A Nanobody Against an RNase H-like Domain: A Case in Molecular Recognition

The target was a reverse transcriptase RNase H-like domain-containing protein from Bilateria, and the sequence studied may be one domain of it. RNase H domains of reverse transcriptases cut the RNA strand of RNA–DNA hybrids.

Target sequence: MGLVGYYSRFIPNFAAISAPLTDLTRGSNPNRVKWGSSQGAAFDTLKSRLASAPILHLPDMSKPFILRCDASDVGVGSVLMQEEDGVKYPICFASRKLQPREVKYATIEKECLAVVWAMEKFQIYLHGVEFLLETDHHPLVYINKAKIKNSRVLRWALCIQPFRFVIKAIKGSENYGADFLSRCPA

The binder was a nanobody, a single antibody domain that recognizes its target mainly through three loops, CDR1, CDR2 and CDR3. Its residues are numbered sequentially along the chain shown, not by an antibody scheme.

Starting binder sequence: QVQLQESGGGLVQPGGSLRLSCAASGSNGPILARGWYRQTPGNQRELVATINSEGELTYADSLKGRFTISRENAENTVYLQMNSLKPEDTAIYYCKYIFQVSPLRLERYWGQGTQVTVSS

Backbone model:
């Protein structure tokens, strides 16, 4: 619950909704985890609340945006944020499932995909202005070092070319929202 | 429901000092940040100093060293000590609080403003 708990203050009834899912994240023997209808309902409720949440705070177009992204074996997730007086707050959440061909990507490729997808998803806010990309990995190093041998990597490099951003490393514990959304895609 | 009361402004000569205070009354959830902004006629409000719930401080670059922000949590009060005041510091000073009003919402509250005038 430590990693998932960061967003508990942003989701009404988080403790009750997340209780059936807590054992899935502990490293318990998977054969001891019982997935029933209550776990399915809790999972669907959290996913619906996060993935379908409206604009949580009005964006301030005069201030830079902060983008957090992550990927999992099943999806990609992202959180668009801003900061005011040392307080970071969410503007929007987004997530989607991986397509069948994307499920086969290497882990670092899925992380690149999450960044590329999130930039396009939020381009109305991000295009034409500098923003902060906060990540607990450095997936774009893969694009820069791949020497354009791969048509997928080339396409991703071209997709991110119009965007201007600064990368800041963050702890994995700070990226819980994007990680959660990637594991529970809409 | 939340009300902010600034005090401590006034007229002072160049080189002088003033101490502004701002107390929040009422309750609307945890205080996440508090601080000071200032505004001259025809201009947007500009940051002076803030302190967040973790104690992290931010100052406008041009004011660092002359102004000091502090807080008193028991009385929900924030202070701005202004030293070595210059005529260009003349402005209306506003306190600002950020409250977490629900798990997914923040609200911002502004004081009514207090005039600081630095003139010989």
């Amino acid at each position: 619950m430590g990693l998932v708990g960061y967003y508990s203050r942003f989701i009404p009834n988080f403790a009750a909704i997340s209780a059936p899912l807590t054992d899935l994240t502990r490293g318990s023997n998977p054969n001891r985890v019982k997935w029933g209808s209550s776990q399915g309902a809790a999972f669907d409720t959290l996913k619906s609340r996060l993935a379908s949440a409206p604009i949580l705070h009005l964006p301030d177009m005069s201030k830079p945006f902060i983008l957090r992204c992550d990927a999992s074996d099943v999806g990609v997730g992202s959180v668009l944020m801003q900061e005011e007086d040392g307080v970071k707050y969410p503007i929007c959440f987004a997530s989607r499932k991986l397509q069948p061909r994307e499920v086969k990507y290497a882990t670092i490729e899925k992380e690149c995909l999450a960044v590329v997808w999130a930039m396009e998803k939020f381009q109305i806010y991000l295009h034409g202005v500098e923003f902060l990309l906060e990540t607990d990995h450095h997936p774009l190093v893969y694009i820069n070092k791949a020497k354009i041998k791969n048509s997928r990597v080339l396409r991703w490099a071209l997709c991110i070319q119009p965007f201007r951003f600064v990368i800041k490393a963050i702890k994995g514990s700070e990226n819980y929202g994007a990680d959660f959304l990637s594991r529970c895609p809409a | 429901q939340v009300q902010l009361q600034e005090s401590g402004g006034g007229l002072v000569q160049p080189g002088g000092s003033l101490r502004l205070s701002c107390a929040a009354s009422g309750s609307n959830g945890p205080i996440l940040a508090r601080g000071w902004y200032r505004q001259t006629p025809g201009n947007q409000r500009e940051l002076v100093a803030t302190i967040n719930s973790e104690g992290e401080l931010t100052y406008a670059d041009s004011l660092k060293g002359r102004f000091t922000i502090s807080r008193e949590n028991a009385e929900n009060t924030v202070y701005l000590q202004m030293n070595s005041l210059k005529p260009e510091d003349t402005a209306i000073y506003y306190c600002k609080y950020i409250f977490q009003v629900s798990p997914l919402r923040l609200e911002r509250y502004w004081g009514q403003g207090t005039q600081v005038t630095v003139s010989s």

The structures and the binding outcomes in this account were all computed, not measured, and any of them may be mistaken.

The site centered on a short stretch of the target running from E84 to Y89. E84, V87 and Y89 lie in strands, while D85 and G86 lie in a loop, as does nearby H57. The patch therefore offered two acids side by side, a small greasy residue and two aromatic rings. In the starting model, the binder's K96 formed salt bridges with E84 and D85, and R108 formed another with E84. Y37, a framework residue, hydrogen-bonded to D85, and T50 packed against that same acid. N52 reached the backbone of G86, L32 covered V87, and I98 lay against E84 and D85. L106 bonded through its own backbone to H57 and packed on H57 and Y89. At the edge, P103 touched R9 and L104 touched F10.

Round 1. The edits were L32→P in CDR1 and N52→G in CDR2. L32 had packed on the target's V87, and the side chain of N52 had hydrogen-bonded to the backbone of G86. Put simply, L32→P with N52→G was predicted to make this binder stick to the target far less tightly, so the starting sequence remained the parent. The model gave no placement reliable enough to show new contacts. A likely reason is that glycine, having no side chain, could not replace the bond from N52, though the proline may have done harm as well.

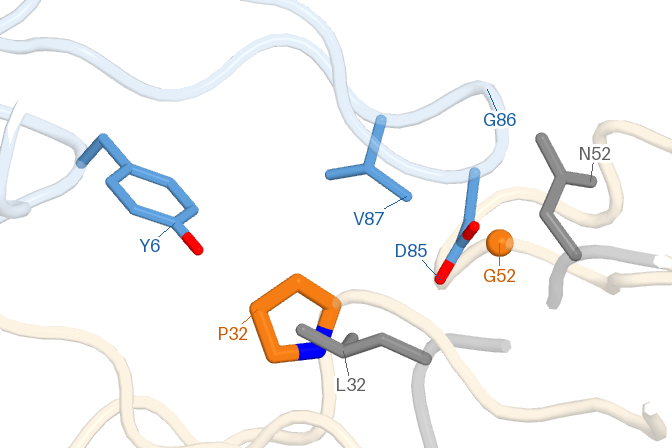
Close-up of L32→P and N52→G with the target's Y6, D85, G86 and V87; the old side chains are gray, the new ones orange and the target's residues blue. Here and below, any dashes link polar atoms that lie close in one sampled model; only those that persist from model to model count as bonds in the text.

Round 2. The edits were G29→D in CDR1 and F99→M in CDR3. Neither G29 nor F99 had a steady contact with the target. After G29→D and F99→M, the predicted affinity for the target was higher, and the edited binder became the parent sequence. D29 and M99 made no steady contact either, so the contacts do not explain the gain. Any benefit was probably indirect, and the pair cannot be separated.

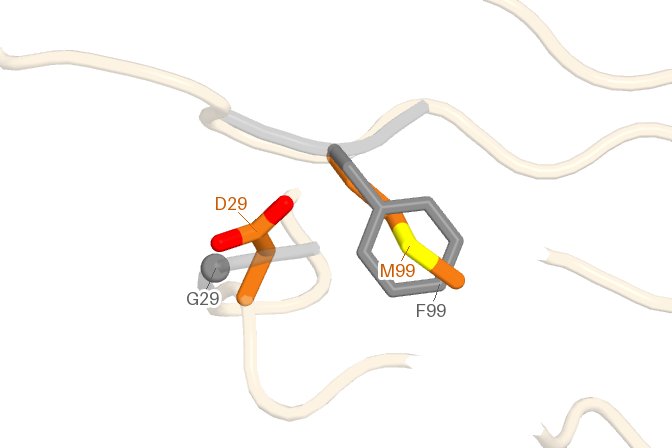
Close-up of G29→D and F99→M, with the old binder laid onto the new pose; no target residue is close enough to be drawn.

Round 3. Three CDR3 edits came together: I98→G, R105→K and L106→V. I98 had packed on the target's E84 and D85. R105 had only brushed H57. L106 had held H57 through a backbone hydrogen bond while its side chain packed on H57 and Y89. With I98→G, R105→K and L106→V in place, the binder was predicted to fall far behind the parent sequence, which was kept. No trustworthy arrangement emerged for the new residues. The loss of the whole isoleucine side chain at 98 is a plausible cause, but the other two edits cannot be excluded.

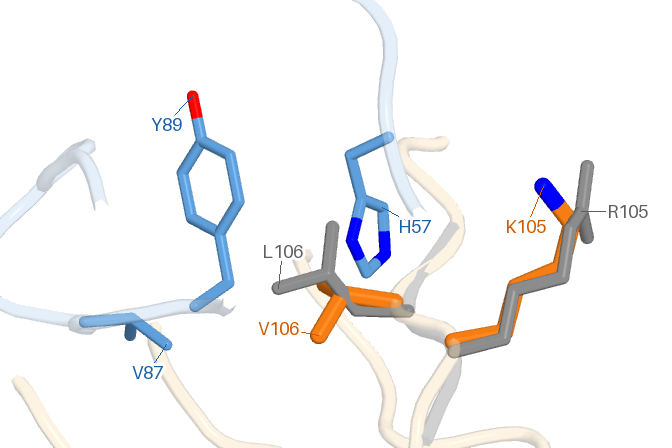
Close-up of L106→V and R105→K, with the variant laid onto the earlier design's pose, showing the target's H57, V87 and Y89.

Round 4. The edits were L32→V in CDR1 and P103→M in CDR3. L32 packed on the target's V87. P103 had touched R9 in the starting model but had no steady contact in the current parent. In this binder, L32→V and P103→M together were predicted to reduce binding greatly, and neither was carried forward. The new contacts could not be read with confidence. Valine is greasy like leucine but smaller, so it may have covered V87 less fully; the share owed to P103→M is unknown.

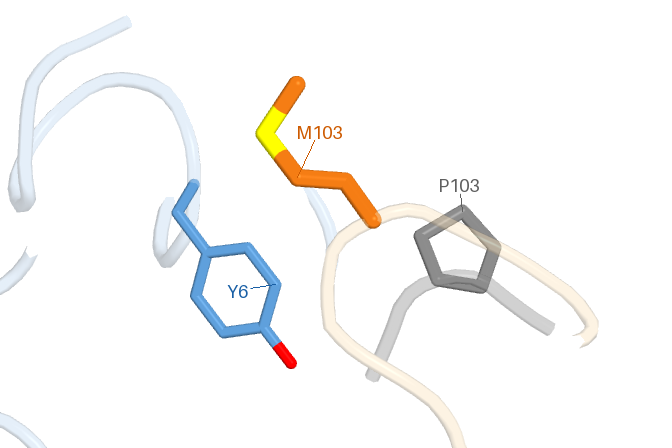
Close-up of P103→M with the target's Y6.

Round 5. The edits were K96→P, P103→E and L106→I, all in CDR3. K96 formed salt bridges with the target's E84 and D85, P103 had no steady contact, and L106 engaged H57 and Y89 as before. On the predictions, one would call K96→P, P103→E and L106→I a clear loser for binding the target, by a large margin, and the parent sequence stood. The modelled position was too uncertain to interpret. The likeliest reason is charge: the set removed a positive residue that faced two acids and added a negative one to the same loop.

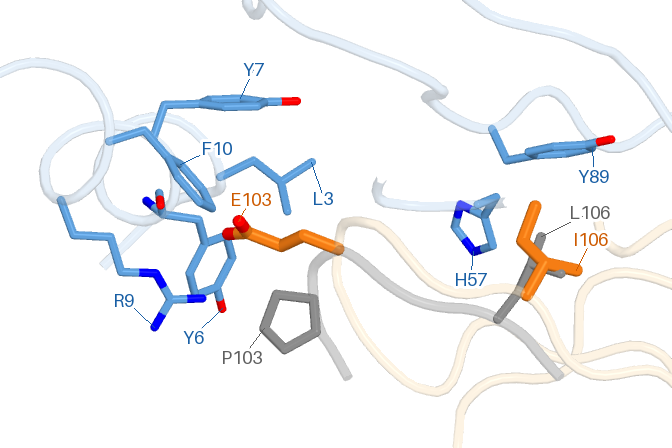
Close-up of L106→I and P103→E, with the variant laid onto the earlier design's pose, showing the target's L3, Y6, Y7, R9, F10, H57 and Y89.

Round 6. The edits were T50→S and L57→I in CDR2 and L106→I in CDR3. T50 packed on the target's D85, L57 had no steady contact, and L106 held H57 through its backbone and packed on H57 and Y89. For T50→S, L57→I and L106→I, the predicted binding outlook was positive, and all three entered the new parent sequence. S50 still packed on D85, I57 still touched nothing steadily, and I106 kept every contact of the old leucine. The pose shifted, and the unedited I98 now also packed on V87. That added greasy contact may have helped, though no single edit can be credited. L106→I had also been in the failed set of round 5, so its presence here suggests that it was not the main fault there.

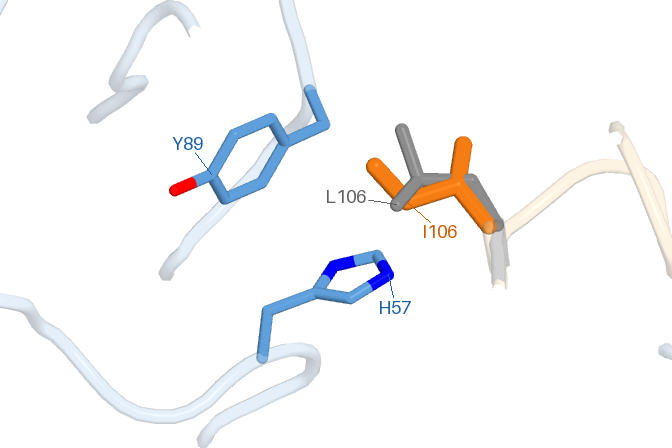
Close-up of L106→I, with the old binder laid onto the new pose, showing the target's H57 and Y89.

Round 7. The edits were N52→D in CDR2, with P103→V and R108→I in CDR3. N52 hydrogen-bonded to the backbone of the target's G86, and P103 had no steady contact. R108 packed on E84, formed a salt bridge with it and hydrogen-bonded to Y89. Put simply, N52→D, P103→V and R108→I were predicted to make this binder stick to the target much less tightly, and the parent was unchanged. No new contacts could be assigned with confidence. The set added a negative charge and removed a positive one near an acidic patch, which is the probable reason.

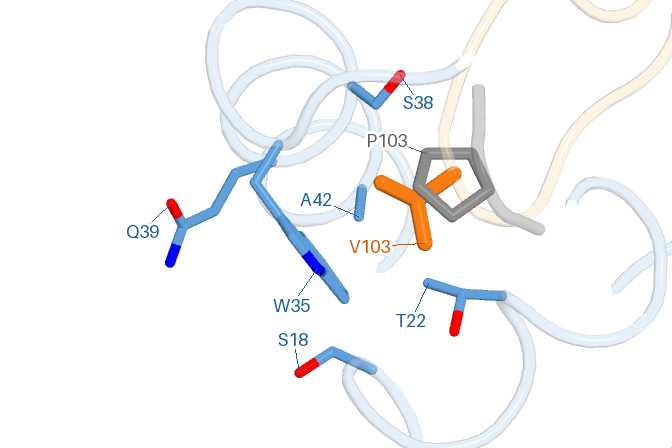
Close-up of P103→V, with the variant laid onto the earlier design's pose, showing the target's S18, T22, W35, S38, Q39 and A42.

Round 8. The edits were I98→N, S102→V and R105→Y, all in CDR3. I98 packed on the target's E84, D85 and V87, S102 had no steady contact, and R105 only grazed H57. After I98→N, S102→V and R105→Y, the predicted affinity for the target was far lower, so the edits were dropped. Here the new contacts could be read. N98 hydrogen-bonded to D85 and Y89, V102 packed on L3 and F14, and Y105 packed on L3, Y6, Y7 and H57. In the shifted pose, I106 no longer packed on H57, and R108 packed on Y89 instead of E84. The gains evidently did not repay the losses, perhaps because polar asparagine was a poor substitute for isoleucine beside V87.

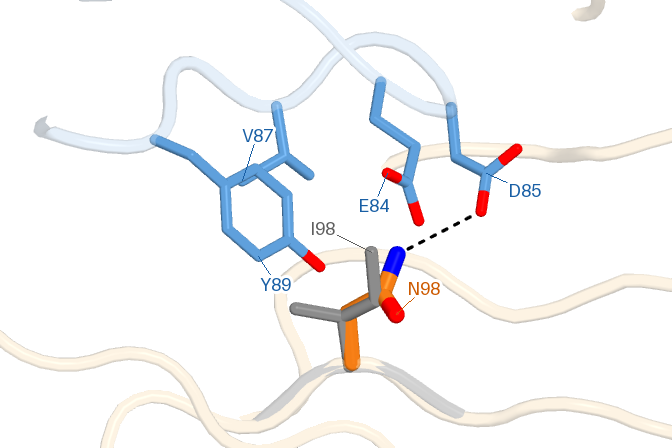
Close-up of I98→N, with the old binder laid onto the new pose, showing the target's E84, D85, V87 and Y89.

Round 9. The edits were S50→A in CDR2 and R105→K in CDR3. S50 packed on the target's D85, and R105 lay at the margin of H57. With S50→A and R105→K in place, the binder was predicted to underperform the parent sequence, which was retained. A50 still packed on D85, and K105 was as marginal as the arginine had been. The pose shifted, however, and I98 lost its contact with V87. That lost greasy contact may account for the decline.

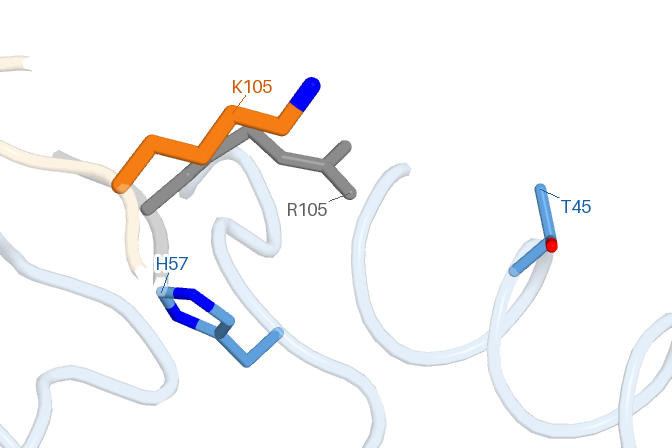
Close-up of R105→K with the target's T45 and H57.

Round 10. The edits were S53→T in CDR2, with Q100→E and R108→N in CDR3. S53 and Q100 had no steady contacts, while R108 packed on the target's E84, paired with its charge and hydrogen-bonded to Y89. In this binder, S53→T, Q100→E and R108→N were predicted to reduce binding severely, and the parent sequence continued. The resulting interface could not be resolved with confidence. Asparagine is uncharged and so could not keep the salt bridge to E84, which probably contributed.

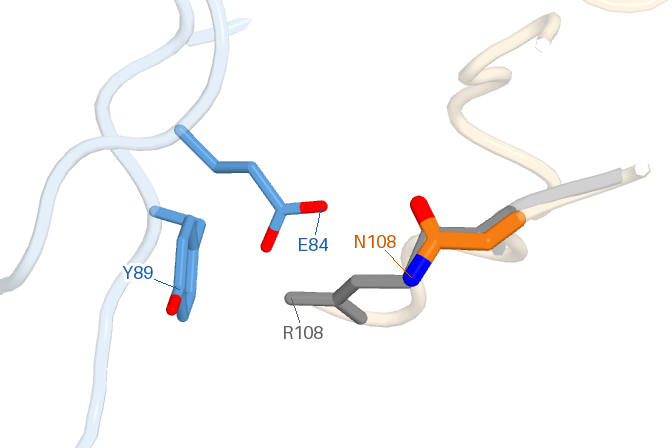
Close-up of R108→N, with the variant laid onto the earlier design's pose, showing the target's E84 and Y89.

Round 11. The edits were P30→M in CDR1 and V101→L in CDR3. Neither P30 nor V101 had a steady contact with the target. By the predictions, P30→M with V101→L was a decided loser for binding the target, far below the parent, and was not kept. M30 and L101 also lacked steady contacts, although the pose shifted. The contacts offer no explanation for so large a loss.

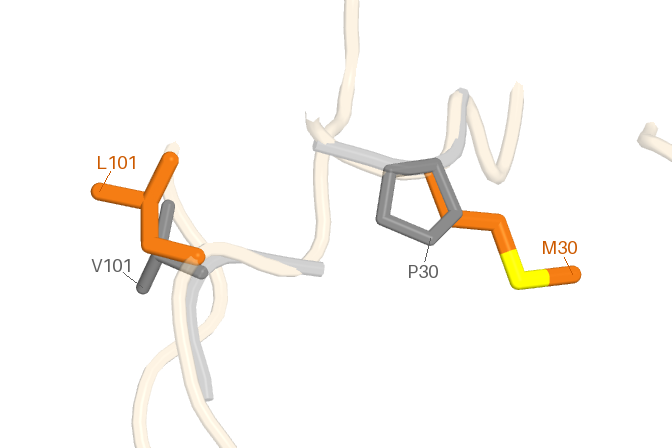
Close-up of P30→M and V101→L, with the old binder laid onto the new pose; no target residue is close enough to be drawn.

Round 12. The edits were L32→V in CDR1, N52→F in CDR2 and P103→A in CDR3. L32 packed on the target's V87, N52 hydrogen-bonded to the backbone of G86, and P103 had no steady contact. For L32→V, N52→F and P103→A, the predicted binding outlook was strongly negative, and the parent sequence was kept. The new residues could not be placed reliably. Phenylalanine's side chain cannot form the ordinary hydrogen bond that asparagine made, a likely part of the cause.

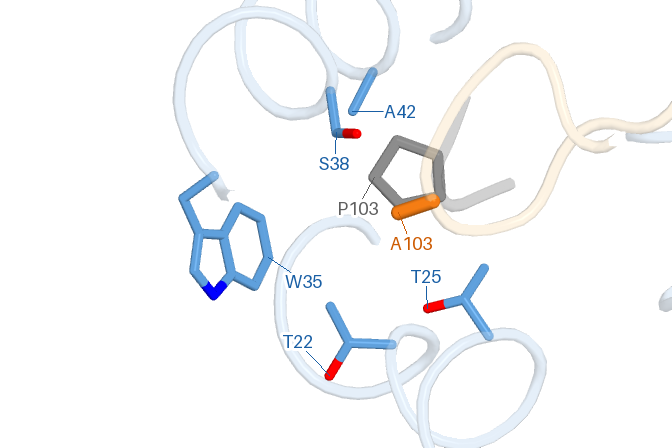
Close-up of P103→A, with the variant laid onto the earlier design's pose, showing the target's T22, T25, W35, S38 and A42.

Round 13. The edits were P30→I in CDR1, with P103→G and R108→I in CDR3. P30 and P103 had no steady contacts; R108 packed on the target's E84, formed its salt bridge and hydrogen-bonded to Y89. Put simply, P30→I, P103→G and R108→I were predicted to make this binder stick to the target far less tightly, and none was adopted. I30 and G103 touched nothing steadily. I108 still packed on E84, but without the salt bridge or the bond to Y89. The pose shifted, K96 gained packing on E84, and N52 lost its bond to G86. Isoleucine has no charge to answer E84, which probably explains part of the loss.

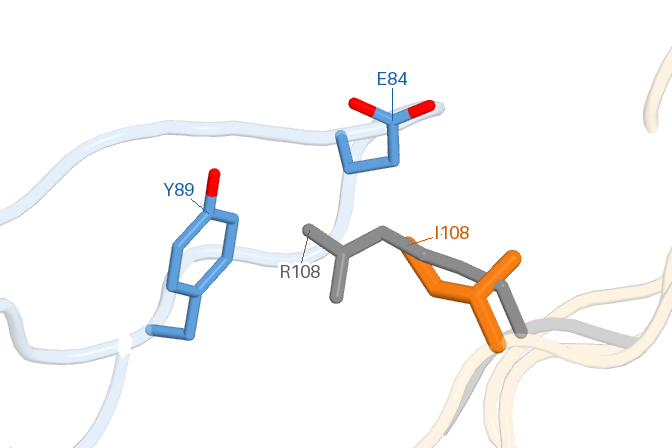
Close-up of R108→I with the target's E84 and Y89.

Round 14. The edits were A33→V in CDR1 and S102→T in CDR3. A33 sat at the fringe of the target's D85 and V87, and S102 had no steady contact. After A33→V and S102→T, the predicted affinity for the target was much lower, so the parent sequence was unchanged. The model did not settle on a dependable set of contacts. Valine is bulkier than alanine and may have crowded this spot, but S102→T was not tested separately.

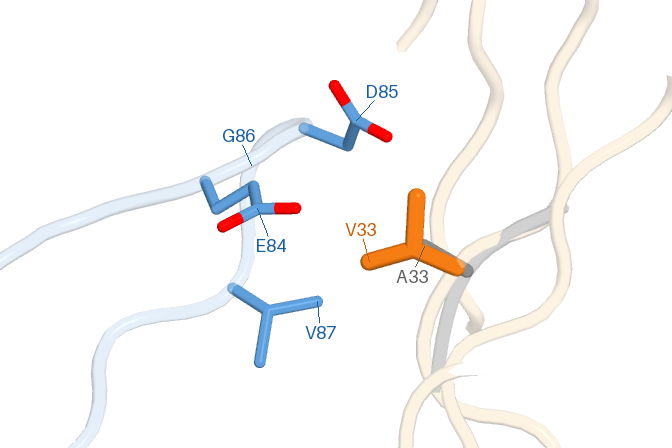
Close-up of A33→V, with the variant laid onto the earlier design's pose, showing the target's E84, D85, G86 and V87.

Round 15. The edits were P30→R in CDR1, S53→T in CDR2 and I98→R in CDR3. P30 and S53 had no steady contacts, and I98 packed on the target's E84, D85 and V87. With P30→R, S53→T and I98→R in place, the binder was predicted to fall well short of the parent sequence, which was retained. The new contacts remained undetermined. Arginine might have been expected to suit the two acids, but it is a poor match for greasy V87, which may be why the extra charge did not help.

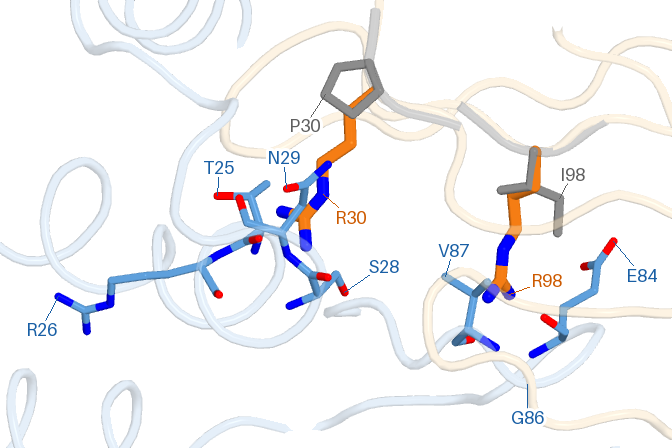
Close-up of I98→R and P30→R, with the variant laid onto the earlier design's pose, showing the target's T25, R26, S28, N29, E84, G86 and V87.

Round 16. The edits were S53→Y in CDR2 and Q100→V in CDR3. Neither S53 nor Q100 had a steady contact with the target. In this binder, S53→Y and Q100→V were predicted to reduce binding by a large amount, and both were set aside. No convincing arrangement was available for either new residue. The parent's contacts do not explain the result; the bulk of tyrosine is one possible cause.

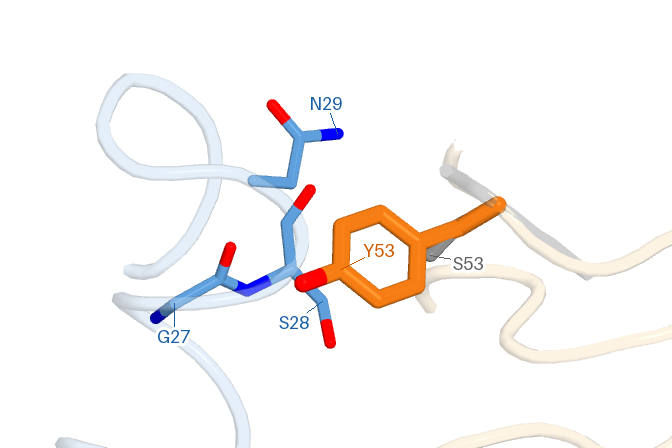
Close-up of S53→Y, with the variant laid onto the earlier design's pose, showing the target's G27, S28 and N29.

Round 17. The edits were P30→T in CDR1, N52→K in CDR2 and S102→N in CDR3. N52 hydrogen-bonded to the backbone of the target's G86; P30 and S102 had no steady contacts. The predictions made P30→T, N52→K and S102→N a heavy loser for binding the target, and the parent sequence held. The modelled interface was again too doubtful to describe. Lysine is longer than asparagine and may not have fitted the same place, despite the acid nearby.

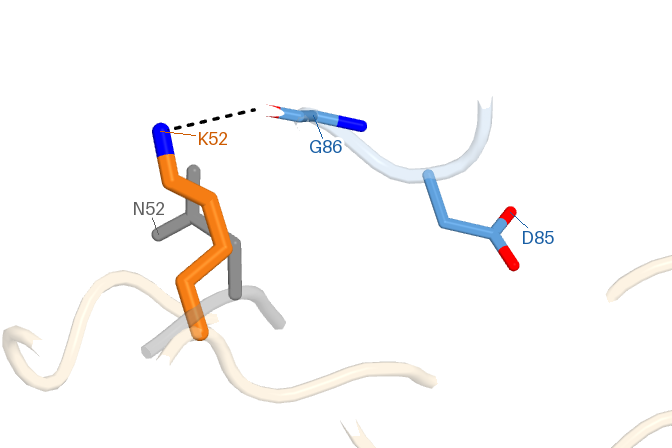
Close-up of N52→K with the target's D85 and G86.

Round 18. The edits were S53→L in CDR2 and P103→T in CDR3. Neither S53 nor P103 had a steady contact with the target. For S53→L and P103→T, the predicted binding outlook was negative, though the loss was plain rather than large, and the parent sequence was kept. L53 and T103 also made no steady contacts. The pose shifted, but the listed contacts do not show why binding should weaken.

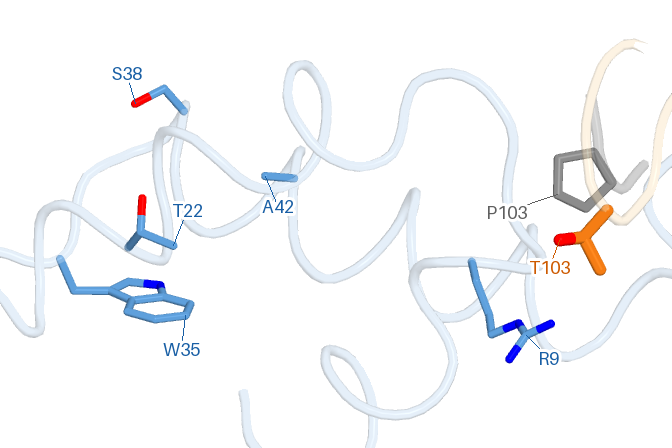
Close-up of P103→T with the target's R9, T22, W35, S38 and A42.

The best design was therefore the one formed in round 6, carrying G29→D, T50→S, L57→I, F99→M and L106→I. It was predicted to bind far better than the starting sequence, and its modelled interface was held with moderate confidence.

Final binder sequence: QVQLQESGGGLVQPGGSLRLSCAASGSNDPILARGWYRQTPGNQRELVASINSEGEITYADSLKGRFTISRENAENTVYLQMNSLKPEDTAIYYCKYIMQVSPLRIERYWGQGTQVTVSS

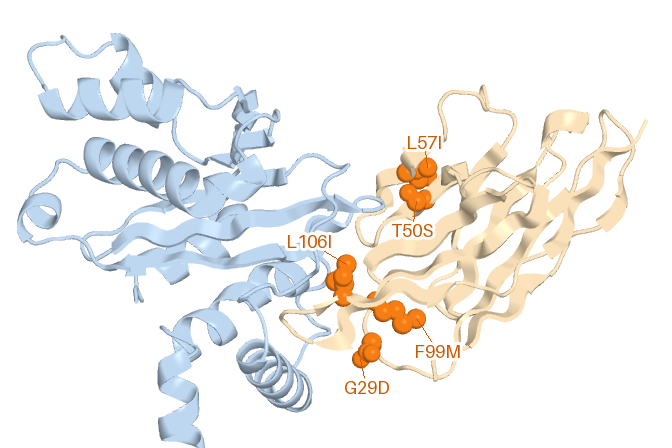
The whole final complex, with the target in pale blue, the binder in pale orange and the side chains that differ from the start as orange spheres.

What this target wants from a binder, as far as the predictions show, is positive charge for its acids, flanked by greasy contacts. K96 paired with the target's E84 and D85, and R108 with E84 while also bonding to Y89. Every set that removed either charge was predicted to do far worse, so long basic side chains are favored at both positions. Y37 added a hydrogen bond to D85 but was never varied.

Position 98 favored a greasy side chain able to reach V87 while lying against the acids; glycine, asparagine and arginine all appeared in failing sets. Position 32 favored leucine over V87, with proline and valine both in losing company. Position 52 favored asparagine, whose side chain bonded to the backbone of G86; glycine, aspartate, phenylalanine and lysine each came with a large loss. At 50, a small hydroxyl residue beside D85 was favored, while alanine came with a plain loss. At 106, isoleucine kept the hold on H57 and Y89, whereas valine appeared only in a failed set. In the final model, L104 packed on L56 and F93, a greasy contact that was never tested by substitution.

The predictions also advise caution away from the contacts. Changes at 30, 53 and 103 never came with a gain, though none of these positions had a steady contact in the final design. Since every round combined edits, these lessons describe patterns and not proven single causes. What the predictions favor is keeping the basic pair, the asparagine and the greasy contacts, avoiding added acid near E84 and D85, and not taking a larger number of contacts as a sign of better binding.